Point mutations in a minibinder against DNA-directed RNA polymerase subunit beta

The starting design was a 68-residue minibinder that laid two helices across strands and loops of its target, a sequence listed as DNA-directed RNA polymerase subunit beta from Pseudomonadota, possibly a single domain. All structures and outcomes here were computed, and none was confirmed by experiment.

Target sequence: MSSTQQINIMVVIDTDKLLQDHSTLSQDPNNPTGLAHDCQYMVCVGSRGAVTGQGGADIKFQANVGDDVCFMGTSVYGNSDSAVVIYGIVPRGNPSTNVFNEFEYNSITRDGAAMPNDKSPGRNGLPAVNKPANFSSFDAKVATKGTEAFLVRMAVYTLADDGETQKLKGYCYWDPTITVA

Starting binder sequence: SPQAQFREEMLYMYQQAVQILEQKVEAIESSPDADSEEGQKQVDRIRRILRRFRRVIRKLLREREADQ

Predicted structure:
């Protein structure tokens, strides 16, 4: 069998806990605030076998060399009240083995989601407006089975006082251990 | 259509995430951690995530039905 498997990891960030623990976050994306491993819930779908650490801040899944791995970030609010955008996944330090090739940013825009118009002339939500729903992911191929630590860098947004717009709170990261078996 | 295919992929992902997180809650509740403060806090956090994800799933299912 030489078919390629797609493995998807949803990175769920408990933004309530994160913001409770961090009243401020770095404003420099090149120098993000480091987080403890207590607000991250990674959910792996499409593993070739058993997954260890489901819903945790570190994860082990099964894959073959050449399989595709996709990391997608979201908040516990589905990015509606507070939002999380992953902007980097890089190896921590100088690893002796690279489990993945270089992660590449991928932007997935869901065009044309019909939404109530909050500026509707008739005050009834019409005409509906199309707003892009943007998803982003970081994609890589498995290069070598093994264990490696990474820095997962994230931008955090919070809901503004108007209840409708999101403002940048800051930049943060944590360093998950990811094992491919 | 591309929008419908994307919706089906997201629906699948959220449904799998709910199943996986439900299993994690069951694992915690059937372990010694069921009685610890930390275990109870973790279950509470995961249950909040589950409520939000189930809401997302319902929305996606309604959107699928509307496209019929």
């Amino acid at each position: 069998m030489s078919s390629t498997q797609q493995i998807n990891i949803m990175v769920v960030i408990d933004t309530d806990k994160l913001l409770q623990d961090h009243s401020t976050l770095s404003q420099d994306p090149n120098n993000p605030t480091g987080l403890a491993h207590d607000c991250q819930y990674m959910v792996c779908v499409g593993s070739r076998g058993a997954v260890t650490g489901q819903g945790g801040a570190d994860i082990k899944f099964q894959a073959n060399v050449g399989d595709d791995v996709c990391f997608m970030g979201t908040s516990v609010y589905g990015n509606s009240d507070s939002a999380v955008v992953i902007y980097g996944i890089v190896p921590r330090g100088n690893p002796s083995t690279n489990v993945f090739n270089e992660f590449e940013y991928n932007s997935i825009t869901r065009d044309g989601a019909a939404m109530p118009n909050d500026k509707s002339p008739g005050r009834n939500g019409l005409p509906a407006v199309n707003k892009p729903a943007n998803f982003s992911s970081f994609d890589a191929k498995v290069a070598t089975k093994g264990t490696e630590a990474f820095l997962v860098r994230m931008a955090v947004y919070t809901l503004a006082d108007d209840g409708e717009t999101q403002k940048l709170k800051g930049y943060c990261y944590w360093d998950p251990t990811i094992t491919v078996a | 259509s591309p929008q419908a295919q994307f919706r089906e992929e997201m629906l699948y992902m959220y449904q799998q995430a709910v199943q996986i997180l439900e299993q994690k809650v069951e694992a915690i509740e059937s372990s010694p951690d069921a009685d610890s403060e930390e275990g109870q806090k973790q279950v509470d956090r995961i249950r909040r995530i589950l409520r939000r994800f189930r809401r997302v799933i319902r929305k996606l299912l309604r959107e699928r039905e509307a496209d019929q």

The binder's first helix rested on a largely hydrophobic strand surface that included target M10, V43, V45 and F135, and reached the target loop at Q54 and G55. The second helix covered target V12, Y41, V76 and Y77, with salt bridges to target D14 and R110. Each trial made one mutation in the binder and compared it with the baseline, the best design up to that point.

Trial 1 tested Y14F in the first helix, where the tyrosine lay against target M10. Applied to this binder, Y14F was predicted to yield a far looser complex. The variant could not be placed reliably on the target. Phenylalanine lacks only the hydroxyl, which suggested a polar role for that group, although the starting contacts showed none.

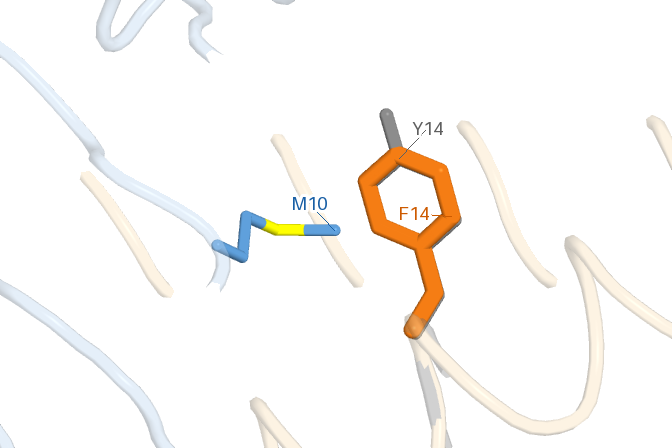
Y14F beside target M10, overlaid on the baseline pose, with the old side chain gray, the new one orange and target residues blue. The close-ups each come from a single predicted structure, whose polar contacts are dashed; only those that persist from model to model count as bonds in the text.

Trial 2 introduced R52M in the second helix, replacing an arginine that touched target loop residues V76 and Y77. The variant seemed, in the prediction, to bind far less strongly than the baseline, and its position was uncertain. Methionine keeps a long, flexible chain but has no charged tip, so hydrophobic contact alone may not have suited this site.

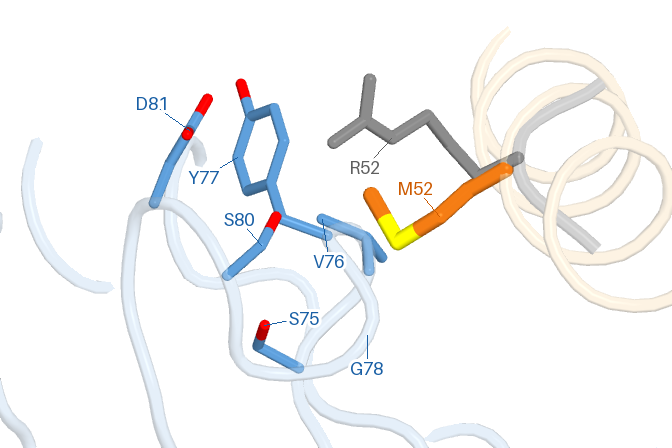
R52M overlaid on the baseline pose, near target V76, Y77 and D81.

Trial 3 examined M13W. The methionine, in the first helix, contacted target strand residues N8, M10 and V45. Carrying M13W, the binder formed a much weaker predicted interaction, with no dependable binding geometry. A broad, rigid indole probably could not follow a surface to which methionine could adapt.

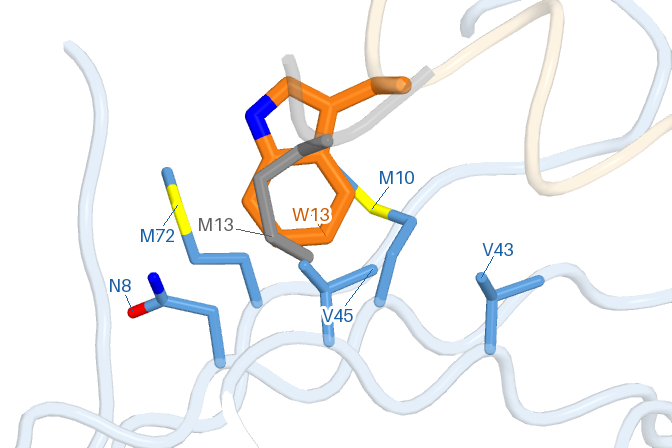
M13W with target N8, M10, V43, V45 and M72.

Trial 4 made R45Y in the second helix, where the arginine sat close to the like charge of target K17. The variant showed a large loss in predicted affinity, and no clear arrangement of the two proteins emerged. Any relief of repulsion was apparently outweighed, perhaps because a stiff ring fitted this polar region poorly.

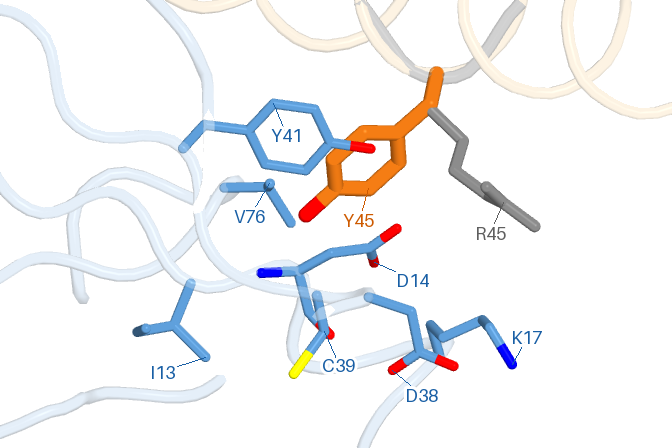
R45Y overlaid on the baseline pose, near target D14, K17, D38 and Y41.

Trial 5 replaced the same arginine beside target K17 with tryptophan. According to the model, the R45W variant probably bound far less strongly. Its placement was also unresolved. Both aromatic replacements suggested a need for flexibility or positive charge here, possibly because the target carries acidic residues such as D14 nearby.

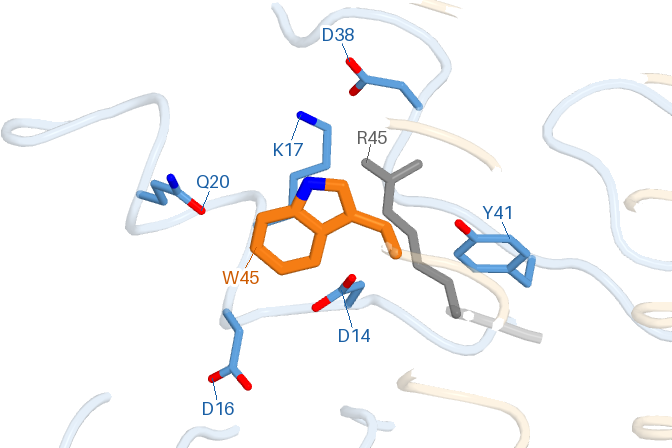
R45W with target D14, D16, K17, D38 and Y41.

Trial 6 tested I46T, at a second-helix isoleucine that only grazed target Y41. The result was a much worse predicted binder that settled into no reliable position. So slight a contact did not explain the loss. The smaller, polar threonine may have disturbed the binder's own hydrophobic packing.

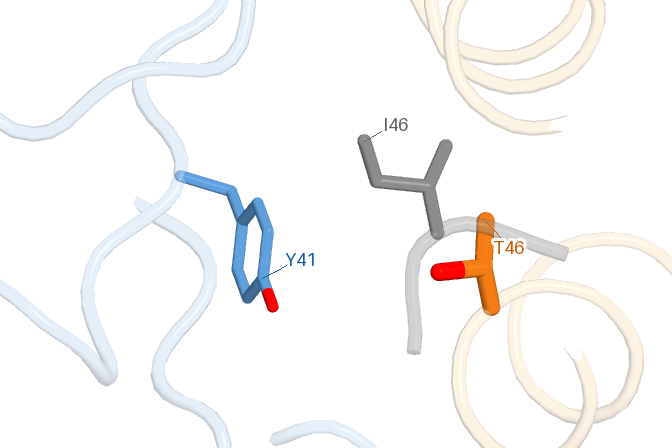
I46T beside target Y41.

Trial 7 introduced E63D late in the second helix, where the glutamate formed a salt bridge with target R110. This yielded a binder predicted to be about equivalent to the baseline, and the mutation was not kept. The shorter aspartate made no lasting contact with the target, implying that the bridge had contributed little.

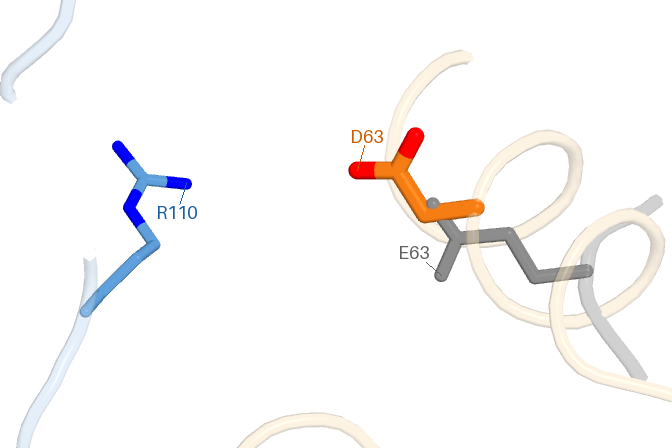
E63D with target R110.

Trial 8 examined E9F, at a first-helix glutamate with no consistent target contact. The variant appeared in the model to bind far more strongly, and it became the baseline. The phenylalanine lay against target N8 and M72. Binder M13 also gained contact with target M72, and binder F53 with target V76. The ring probably extended the hydrophobic interface over strand surface that the charged glutamate had left unused.

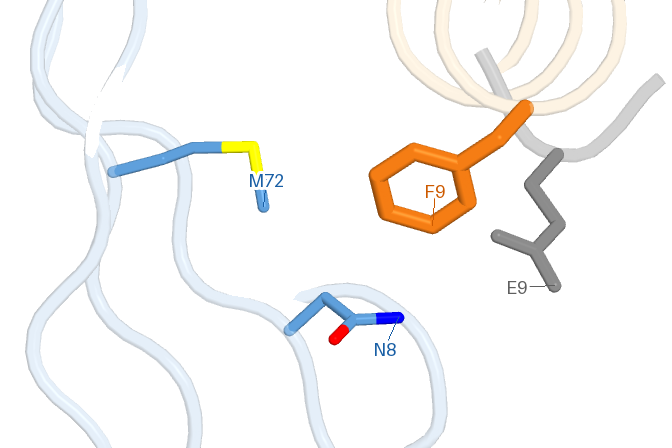
E9F with target N8 and M72.

Trial 9 made I49V in the second helix, where the isoleucine contacted target Y41 and V76. With I49V, the computed interaction was far weaker than that of the baseline, and the binder's location was poorly defined. Valine is only one carbon smaller, which suggested that this hydrophobic site required a close match in shape.

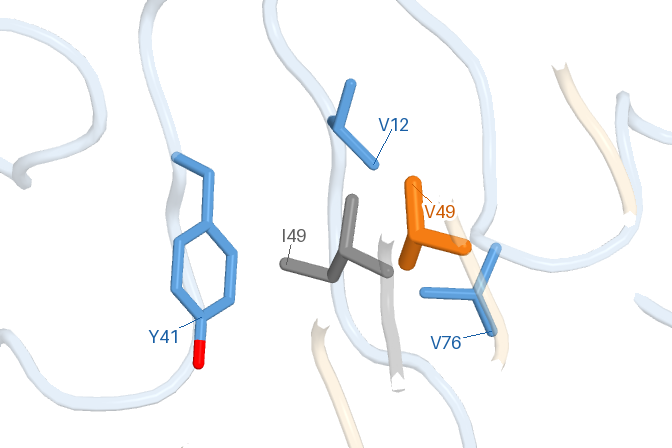
I49V with target V12, Y41 and V76.

Trial 10 tested R52E, reversing the charge of the arginine that lay against target V76 and Y77. The variant gave a clear gain in predicted affinity and became the baseline, now carrying E9F and R52E. Glutamate touched the same target residues, so the contacts did not explain the gain. It may have eased repulsion among the second helix's many arginines while keeping the charged tip that methionine lacked.

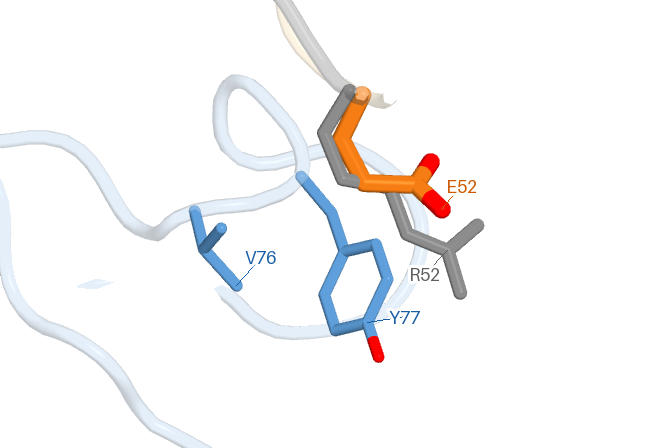
R52E with target V76 and Y77.

Trial 11 introduced I20L in the first helix, where the isoleucine touched target V43 and Q54. The I20L variant was expected to bind far less strongly, and the model found no trustworthy placement for it. Leucine has the same volume but branches farther from the backbone, so the fit at this junction of strand and loop probably depended on shape.

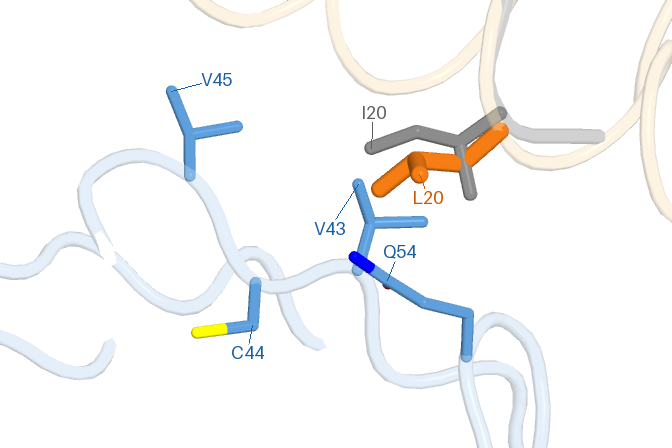
I20L overlaid on the baseline pose, near target V43, C44, V45 and Q54.

Trial 12 examined F6W near the start of the first helix, where the phenylalanine in the current baseline rested on target F135. Predicted binding was essentially unchanged, and F6 was retained. The tryptophan reached target I108 as well as F135, and binder I49 picked up target V12. This end of the interface seemed to have room for a larger ring without benefiting from it.

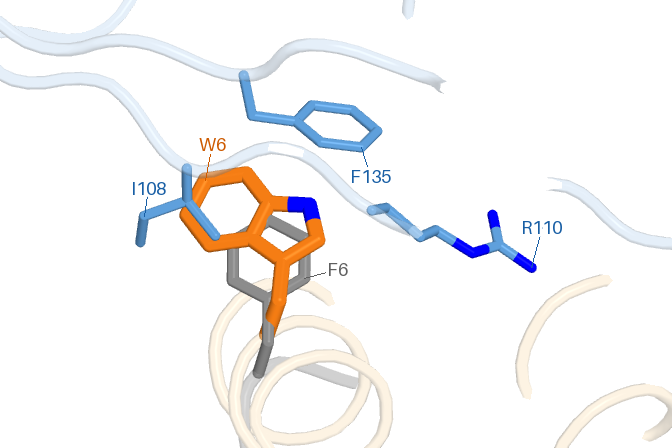
F6W with target I108, R110 and F135.

Trial 13 made K24Y in the first helix. The lysine donated a hydrogen bond to the backbone of target Q54 and lay against target G55. The mutation yielded a far looser binder in the prediction, with an uncertain orientation. Tyrosine probably could not reproduce the way a flexible chain delivered an amino group to the loop backbone.

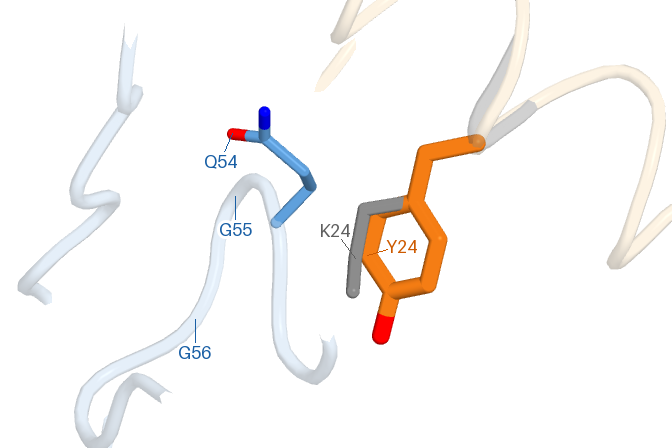
K24Y overlaid on the baseline pose, near target Q54, G55 and G56.

Trial 14 tested I49L, at the isoleucine in contact with target Y41 and V76. The modelled variant seemed to bind far less strongly than the baseline and could not be positioned with confidence. Valine had kept the branching pattern and leucine the volume, so the site apparently needed both.

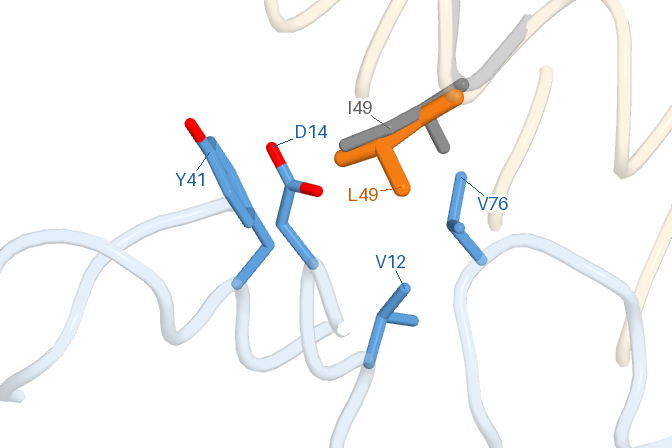
I49L overlaid on the baseline pose, near target V12, D14, Y41 and V76.

Trial 15 introduced M13S, at the methionine that now touched target N8, M10, V45 and M72. Carrying M13S, the binder formed a far weaker predicted interaction, and its binding mode was unclear. The small, polar serine likely left this hydrophobic surface uncovered. Together with M13W, this pointed to a site suited to a flexible, nonpolar side chain of intermediate size.

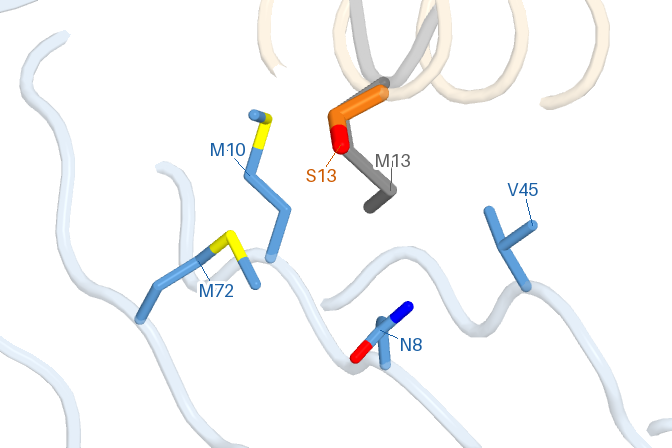
M13S overlaid on the baseline pose, near target N8, M10, V45 and M72.

Trial 16 examined R48H in the second helix. The arginine, paired with target D14 in the starting design, formed a salt bridge with target D16 in the current baseline. The variant showed a clear gain in predicted affinity and became the baseline, adding R48H to E9F and R52E. The histidine hydrogen-bonded to target D16 and rested against target Y77, while binder I49 gained contact with target V12. The compact imidazole probably suited a site offering both an acidic partner and an aromatic neighbor.

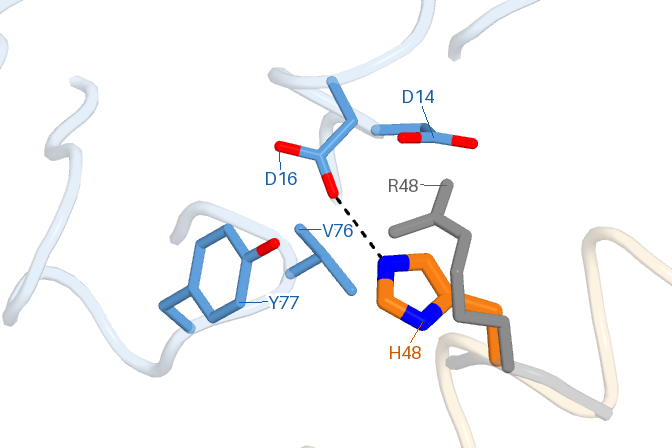
R48H with target D14, D16, V76 and Y77.

Trial 17 made K24H, at the lysine that now hydrogen-bonded to the backbone of target Q54 and G55 and lay against G55. The variant was predicted to bind far less strongly. The histidine held no persistent target contact, and the binder shifted. Binder M13 lost target M72, binder L21 lost target V43, and binder I49 lost target V12. With neither tyrosine nor histidine able to replace it, the lysine appeared to anchor the wider interface.

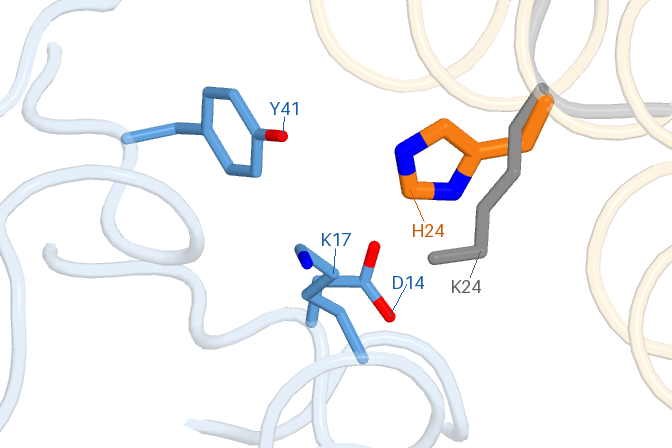
K24H with the baseline binder overlaid on the variant's pose, showing target D14, K17 and Y41.

The best design overall came from trial 16 and carried E9F, R52E and R48H. It was predicted to bind far more strongly than the starting design, with a confidently modelled interface. In that complex, binder Y14 hydrogen-bonded to target T74, offering a possible explanation for the earlier Y14F result.

Final binder sequence: SPQAQFREFMLYMYQQAVQILEQKVEAIESSPDADSEEGQKQVDRIRHILREFRRVIRKLLREREADQ

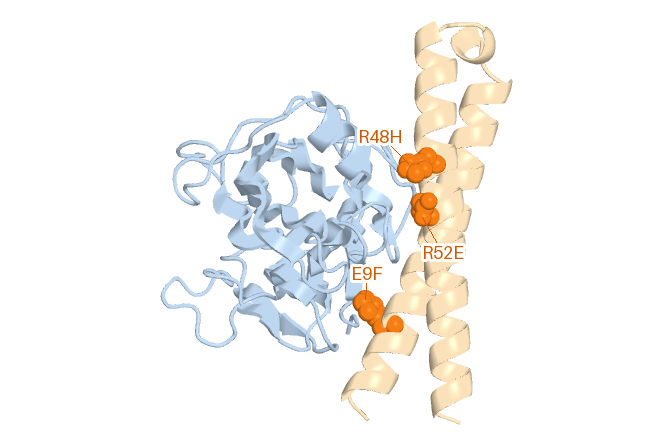
The whole final complex, with the target pale blue, the binder pale orange and the side chains that differ from the start as orange spheres.

The predictions favored a binder that covered the target's hydrophobic strands with closely fitted side chains. In the binder's first helix, this meant an aromatic ring at position 9 over target N8 and M72, a flexible methionine at 13 over target M10 and V45, and isoleucine at 20 against target V43. Position 6 accepted phenylalanine or tryptophan beside target F135. In the second helix, isoleucine was favored at 49 against target V12, Y41 and V76, and at 46 beside target Y41.

Among the binder's polar residues, the predictions favored the tyrosine hydroxyl at 14 near target T74, lysine at 24 for the target's Q54 and G55 backbone, histidine at 48 between target D16 and Y77, and glutamate at 52 beside target V76 and Y77. The salt bridge from binder position 63 to target R110 appeared dispensable. The changes to avoid, on these predictions, were rings in place of binder M13, K24 or R45, small polar residues at 13 or 46, methionine at 52, and even conservative substitutions of Y14, I20 or I49.